# Fitting a minibinder to the strands of PstB

A phenylalanine projects from a strand of PstB, the ATP-binding protein of bacterial phosphate import, and a helix and a strand of a 67-residue minibinder close around its ring. All structures and outcomes here come from computed predictions of the interface, not from measurements of affinity.

Target sequence: MQLRARVGMVFQKPNPFPKSIFENVAYAPRIHGTASNKAELEDIVVNSLRRAGLYEEVKDRLDEPGTGLSGGQQQRLCIARAISVNPEVLLMDEPCSALDPIATAKIETLIDELRETLCIVIVTHSMQQAARVSQRTAFFHLGKIIEVDDTTAMFTNPKDVKTQDYITGRFG

Starting binder: DKYKNLLFIINSVEFEDGELNVGVLLPKSKLKDDKYLERVAYAVYELFSDFIEEKGVKYVLVNFSPQ

The predicted pose of the binder on its target:
């Protein structure tokens, strides 16, 4: 799926490249051409690792394989990689499900910090939640929001003709 | 810019009969904030924009629930 916004991705299972810690983060900036020289690339890598809360833990081993890190460190490396090109959206597929509670807490803290400058979208596959009752619904037609309302009100007393037409066609 | 300072969870995606339904979890305090809901809804729409175009999706609903 290709998105109109630039989207960084973080997956449930940490997936560092079979490359050094440095090269994992440098990969996207090189391809996208966001660094003009080696010094700028290094600054991007270091800053990304700091923003992911990993730099101080790995600053003396940047040339070592990313796959040698702990699971929690590998996930933060993947976050550093994803944010290195300043995406508009960070899409995270169950980013903590494979991590212990301490590593989870670090990721949650990072999400709270990163959300100040990014849109953070977390995807959960928790199908064990049987409750599917929504409280509010936004209805789109032709790329525009037609109305936002309490879900029950929208389906029983829609305010806009376009919503009324949708309801009639769906249930009529 | 328009996407900055948004945090939400997508917990379901269903597509059937030209209708895309996306389930979104938000903090309870945000569920009455229509402006915030609109921003999140547009972000969700944009995430699925290529799918919407490719599949000829006619209706999109973004359904909000508390976390």
């Amino acid at each position: 799926m290709q998105l109109r916004a630039r989207v960084g991705m973080v997956f449930q299972k940490p997936n560092p490249f079979p490359k050094s810690i440095f090269e994992n983060v440098a990969y996207a900036p090189r391809i996208h051409g966001t660094a003009s020289n080696k010094a700028e690339l290094e600054d991007i890598v270091v800053n990304s690792l700091r923003r992911a809360g990993l730099y101080e833990e790995v600053k003396d081993r940047l040339d070592e394989p990313g796959t040698g890190l702990s699971g929690g460190q590998q996930q933060r490396l993947c976050i550093a990689r994803a944010i290195s090109v300043n995406p508009e959206v960070l899409l995270m597929d169950e980013p903590c499900s494979a991590l212990d509670p301490i590593a989870t807490a670090k990721i949650e803290t990072l999400i709270d910090e990163l959300r100040e400058t990014l849109c953070i979208v977390i995807v959960t596959h928790s199908m064990q939640q049987a409750a599917r009752v929504s409280q509010r619904t936004a209805f789109f037609h032709l790329g525009k929001i037609i109305e936002v309302d309490d879900t029950t009100a929208m389906f029983t007393n829609p305010k806009d003709v376009k919503t009324q037409d949708y309801i009639t066609g769906r249930f009529g | 810019d328009k996407y900055k300072n948004l945090l939400f969870i997508i917990n379901s995606v269903e597509f059937e009969d030209g209708e895309l339904n996306v389930g979104v979890l938000l903090p309870k305090s945000k569920l009455k904030d229509d402006k915030y809901l609109e921003r999140v809804a547009y972000a969700v729409y944009e995430l699925f924009s290529d799918f919407i175009e490719e599949k000829g999706v006619k209706y999109v609903l973004v359904n909000f629930s508390p976390q």

That phenylalanine is target F140, and the binder meets it with A41, Y42 and Y45 from its helix and V60 and V62 from its third strand. The binder's first strand forms backbone hydrogen bonds with target I120, I122 and T124. Each mutant is compared with the parent, meaning the best design up to that point.

## The N-terminal loop and the helix

The first mutant combines N5G and Q67N. Binder N5, in the loop before the first strand, makes a backbone hydrogen bond with target R115, while the terminal Q67 has no lasting contact.

The predicted effect is positive, and the mutant becomes the parent. G5 keeps the original bond and adds hydrogen bonding to target R115 and L118. Elsewhere, binder N11 gains a bond to the backbone of target M127, and binder Y3 loses one to target C119. Glycine's conformational freedom may let the loop lie closer. N67 still makes no steady contact, but the two edits are not tested separately.

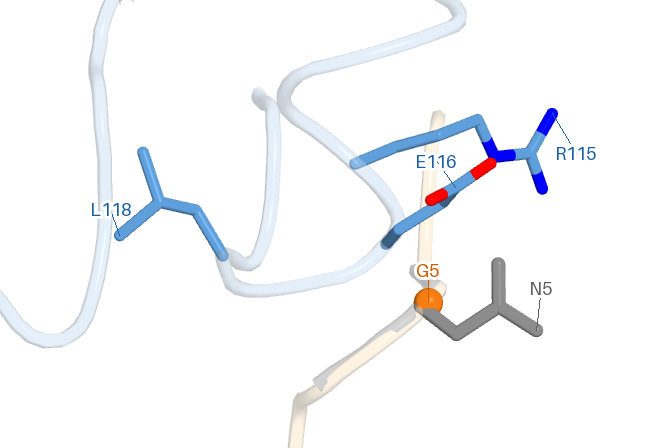
The N5G edit, with the old side chain in gray, the new residue in orange, and target R115, E116 and L118 in blue. Only one of the repeated predictions is pictured each time, with dashes for its possible hydrogen bonds; the text follows the consensus of the predictions, so the two can differ.

E46K reverses a charge on the helix, where the glutamate lies against target R4 and forms a salt bridge with it. The edit is predicted to be harmless but no improvement, so the parent stays. K46 pairs with target E88 while coming close to the like charge of target R6. With both signs of charge in this patch, the lysine seems to exchange one partner for another.

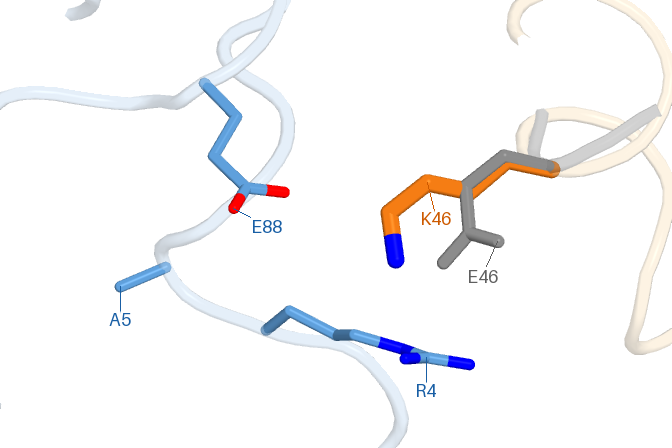
E46K beside target R4, A5 and E88.

The next mutant carries G5M, A41V and Y45F. In the parent, binder G5 bonds to target R115 and L118, and binder A41 rests on target F140. Binder Y45 touches target F140 and G143, hydrogen bonding to the backbone of the latter.

This is a far poorer predicted binder and is discarded. It cannot be placed reliably on the target, so there are no new contacts to inspect. Methionine could restrict the loop, valine could crowd the target ring, and phenylalanine lacks tyrosine's hydroxyl, but no single edit can be blamed.

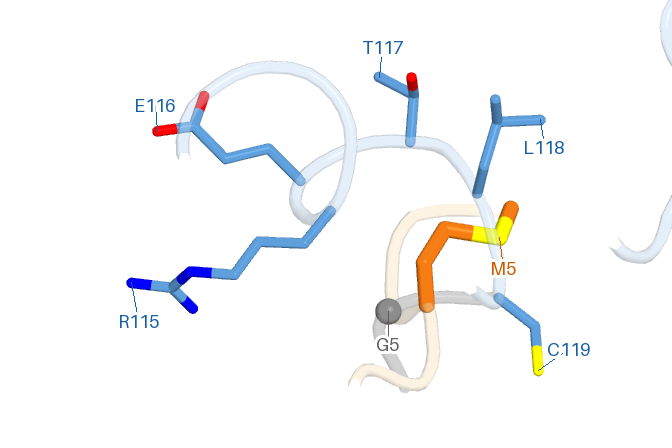
G5M with target R115, E116, T117, L118 and C119.

## The paired strands

V62F enlarges a third-strand residue that touches target F140 and shares a backbone hydrogen bond with target A138. The modelled interaction gets weaker, and valine is retained. F62 keeps both contacts, but others shift: binder L47 and F64 gain contacts, while N11, E46 and D50 lose some. The ring may fit only by nudging the rest of the binder out of position.

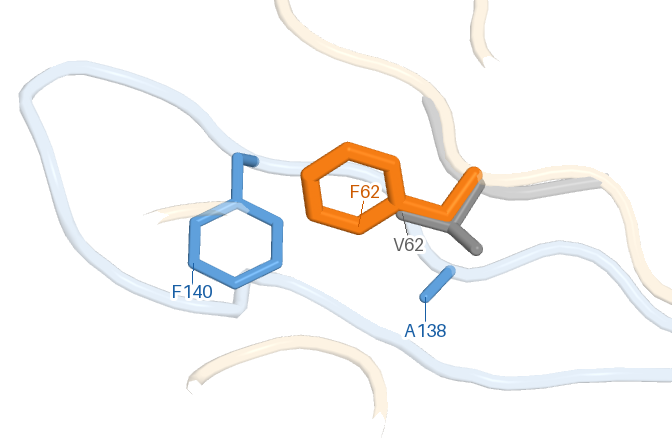
V62F next to target A138 and F140.

S49K and V60M come together. Binder S49, on the helix, touches target R4; binder V60, on the third strand, meets target F140 through both backbone bonding and packing.

The predicted effect is neutral, and neither edit is kept. M60 preserves the valine's contacts, whereas K49 has no steady partner and binder E46 stops leaning on target R4. A flexible methionine can probably adapt to the space beside the target ring.

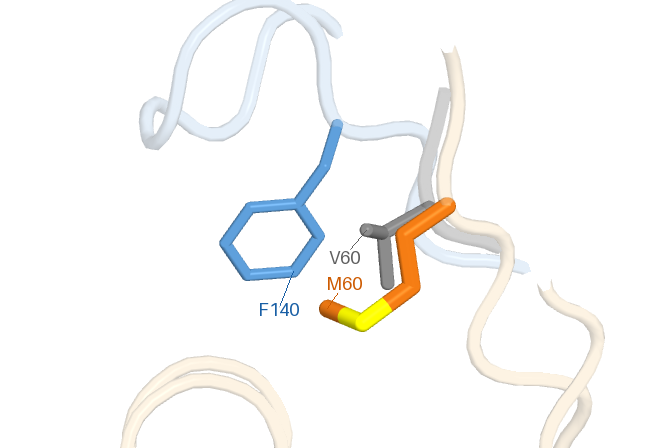
V60M against target F140.

Another mutant joins L7V and S12N in the first strand with Y59H in the third. Binder L7 lies against target I111, R115 and I120, and binder S12 has no stable contact. Binder Y59 touches target F139, H141 and Y166.

Predicted binding stays about level, leaving the parent in place. Binder V7 no longer reaches target I111, and H59 retains only target Y166, but N12 gains a hydrogen bond to the backbone of target Q129. The new bond may offset the lost packing, or each change may simply matter little.

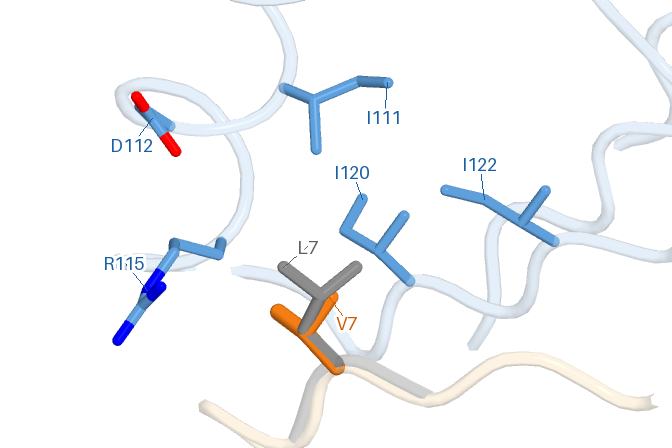
L7V among target I111, D112, R115, I120 and I122.

## The helix face and its neighbors

G5D, L31Y and D34E alter two separate patches. Binder G5 holds the loop against target R115 and L118. At the other patch, binder L31, just before the helix, touches target Q135 and bonds through its backbone to target R136, which also forms a salt bridge with binder D34.

Together the edits are expected to hurt greatly, and they are dropped. No dependable arrangement of the complex emerges. Losing glycine is a plausible cause, as with G5M, although a bulky tyrosine or a longer acid could also disturb the fit around target R136.

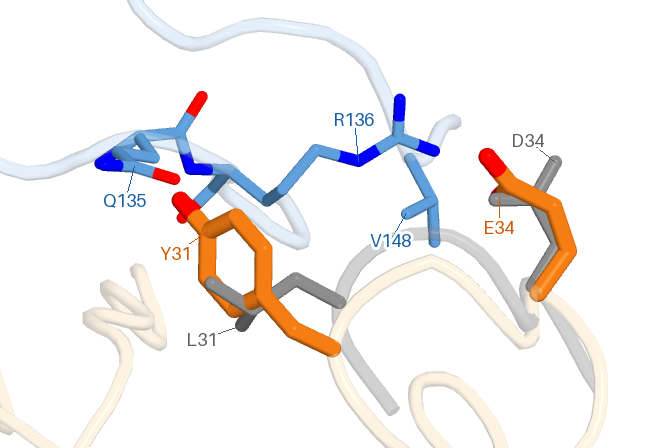
L31Y and D34E laid onto the parent's pose, with target Q135, R136 and V148.

A41E, A43S and F51W all fall in the helix. Of the original residues, only A41 has a steady target contact, with F140.

The predicted effect is strongly negative, and the parent stands. Again the binding geometry is too uncertain to interpret. Glutamate would put a larger, charged group against a nonpolar ring, where shedding water is costly. Both mutants that enlarge A41 fare very badly, suggesting limited room, though each includes other edits.

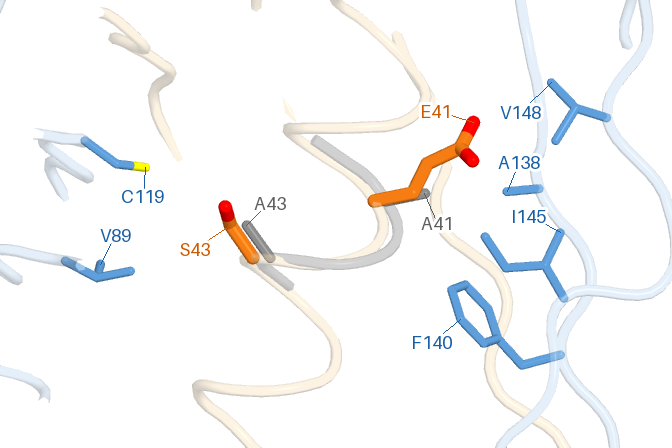
A41E and A43S with target V89, C119, A138, F140, I145 and V148.

The following mutant combines Y45F, L47V and V62L. Binder Y45 contacts target F140 and G143, binder L47 sits against target V121, and binder V62 meets target A138 and F140.

The combination is predicted to be harmful and is not adopted. F45 keeps its packing but loses the hydrogen bond to target G143. V47 touches target L91 instead of V121, while L62 retains the valine's partners. Any of these edits could contribute, and the result agrees with V62F in suggesting a preference for valine. Because this complex still takes a definite shape, Y45F alone probably does not explain the earlier collapse with G5M and A41V.

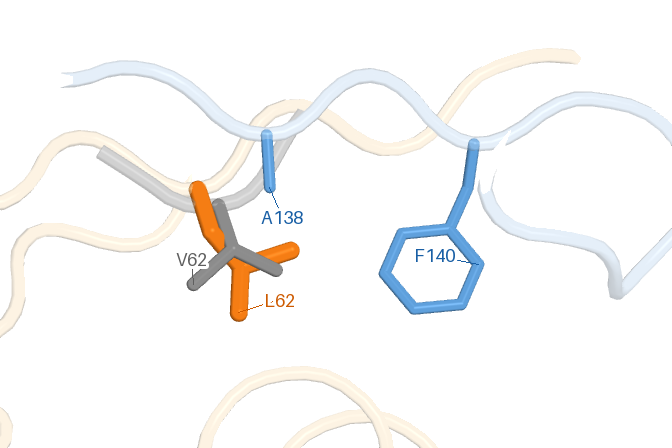
V62L alongside target A138 and F140.

L37F places a ring early in the helix, where leucine touches target R136 and V148. The mutant is a poorer predicted binder, so leucine remains. F37 reaches the same partners, and binder S65 gains a bond to the backbone of target V133, but binder N11, L31 and E46 lose contacts. As at position 62, extra bulk may be accommodated at the expense of the surrounding fit.

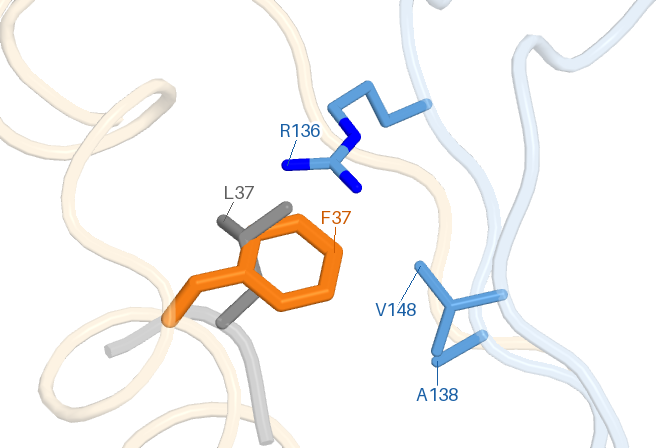
L37F near target R136, A138 and V148.

A43V adds two methyl groups to a helix residue that has no steady contact with the target. The modelled interaction gets stronger, and this mutant is the new parent.

V43 only grazes target V89, C119 and V121, but binder Y3 now settles against target A5, E88 and V89. Valine may fill a small nonpolar gap and help seat the N-terminal loop. The gain comes despite losing the hydrogen bonds from binder G5 to target L118 and from binder N11 to target M127, so neither appears essential.

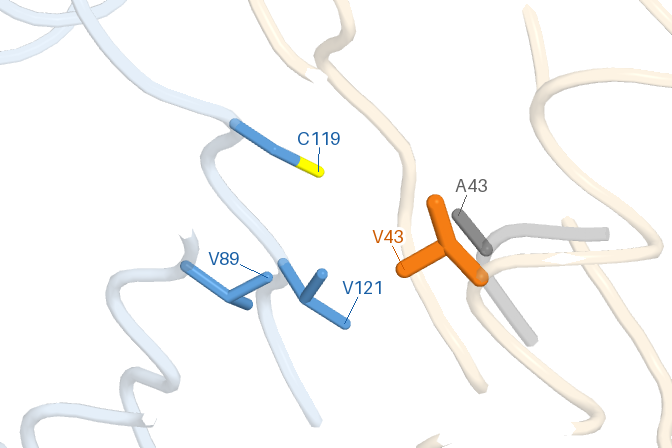
A43V facing target V89, C119 and V121.

## The connecting loops and adjoining strands

P27E replaces a loop proline that makes no lasting target contact. Little change in binding is predicted, and the parent keeps its proline. E27 does form a salt bridge with target R115. Such a pair may barely repay the cost of drawing both charges away from water.

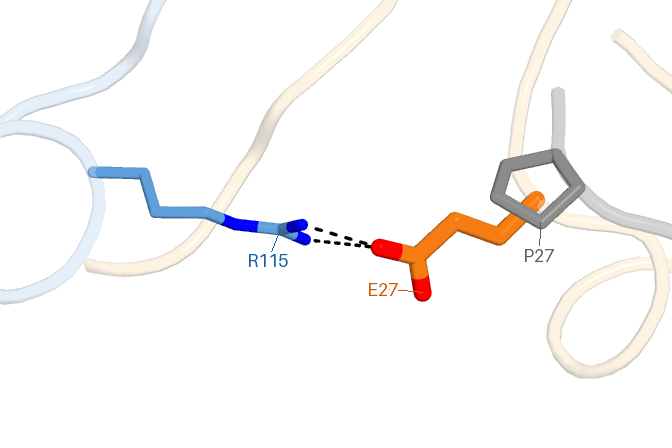
P27E with target R115.

K58E reverses the charge just before the third strand, where lysine lightly brushes target H141. It is expected neither to help nor to hurt, and is not carried forward. E58 makes only glancing contact with target F140, H141 and L142, which suggests that this side chain is too peripheral for its charge to matter much.

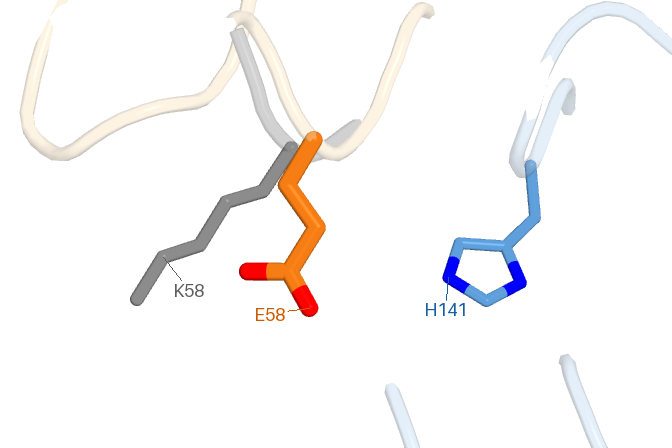
K58E beside target H141.

P27E now returns with I9T and S65A. Binder I9, in the first strand, lies against target I122 and T124. Binder S65, in the third, skims target V133, S134 and Q135, while binder P27 has no steady partner.

The set is predicted to be helpful, and all three edits enter the parent. T9 keeps only the contact with target I122, E27 again pairs with target R115, and A65 lightly touches target R132, V133 and S134. Since P27E alone is neutral, the gain presumably needs at least one of the other edits. The contacts do not explain it.

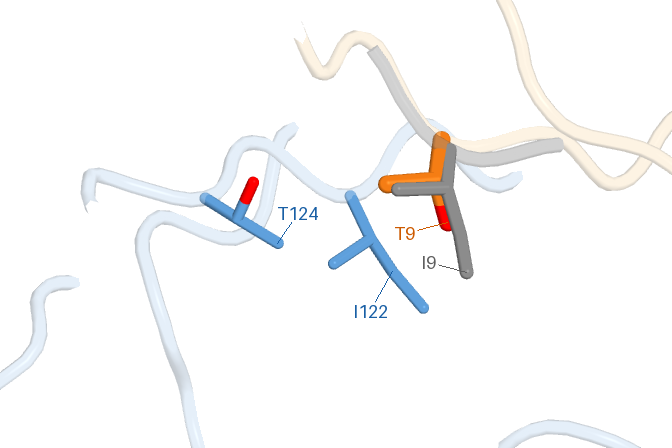
I9T with target I122 and T124.

## The helix along target R136 to V148

Y42F removes a hydroxyl from the helix. The tyrosine rests on target F140 and I145 and hydrogen bonds to the backbone of I145.

The modelled interaction is about as strong as before, so the parent is unchanged. F42 loses the bond but keeps both ring contacts, while binder Y45 and K58 gain bonds to the backbones of target G143 and L142, respectively. The ring appears to matter more than its hydroxyl.

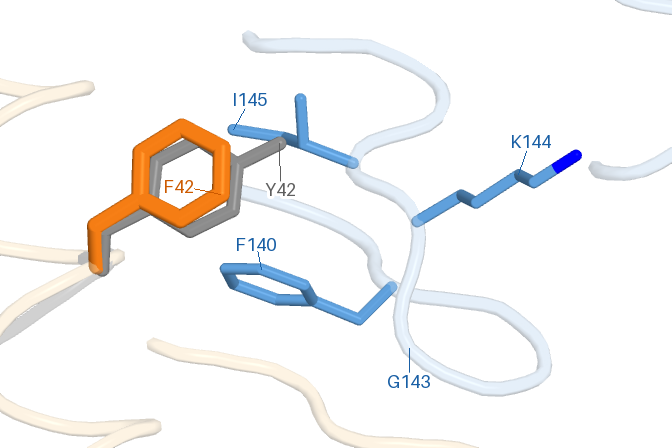
Y42F among target F140, G143, K144 and I145.

L31I and L37I move the branch point of two side chains without changing their size. Binder L31 touches target R136 and bonds to it through the backbone; binder L37 spans target R136 and V148.

The pair is predicted to be harmless, with no advantage, and is not kept. Both isoleucines still touch target R136, although the hydrogen bond and the contact with target V148 disappear. Taken with L37F, this suggests that position 37 tolerates a change of shape more readily than a larger ring.

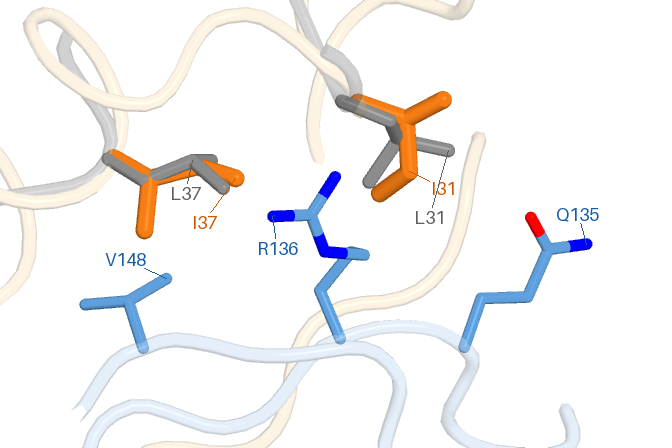
L31I and L37I with target Q135, R136 and V148.

## The whole interface

The best design is the mutant that introduces I9T, P27E and S65A, having inherited N5G, Q67N and A43V. It is a far better predicted binder than the starting design, and its interface is modelled with confidence.

Final binder: DKYKGLLFTINSVEFEDGELNVGVLLEKSKLKDDKYLERVAYVVYELFSDFIEEKGVKYVLVNFAPN

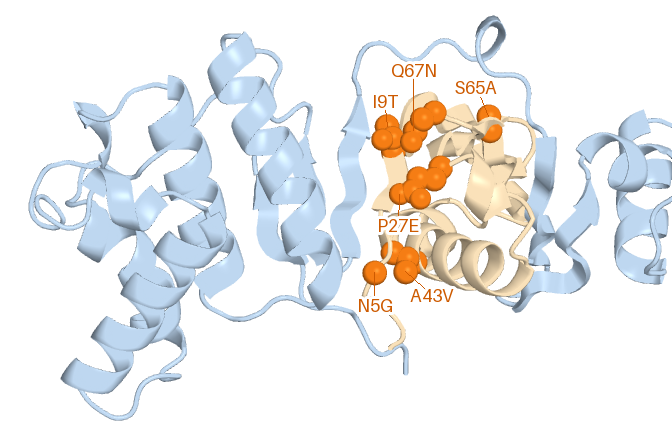
The final complex, with the target in pale blue, the binder in pale orange, and side chains that differ from the start as orange spheres.

The predictions favor a binder that pairs its backbone with two target strands: binder residues 6, 8 and 10 along target I120 to T124, and binder residues 60, 62 and 64 along target Q135 to F140. Around target F140, they favor a small A41, aromatic rings at 42 and 45, and a compact V62 on the binder. They also favor glycine at binder position 5, an aliphatic side chain at 37 and valine at 43, though the evidence at 5, 41 and 45 comes from combined edits. Binder T9, E27 and A65 are supported only as a group. Salt bridges from binder E19 to target R170 and from binder D34 to target R136 persist, as does the nonpolar packing of binder L61, but none is tested alone.

Charge reversals at binder positions 46 and 58 make little predicted difference. The changes to avoid are phenylalanine at 37 or 62 and, less certainly, replacing G5 or adding bulk or charge at A41.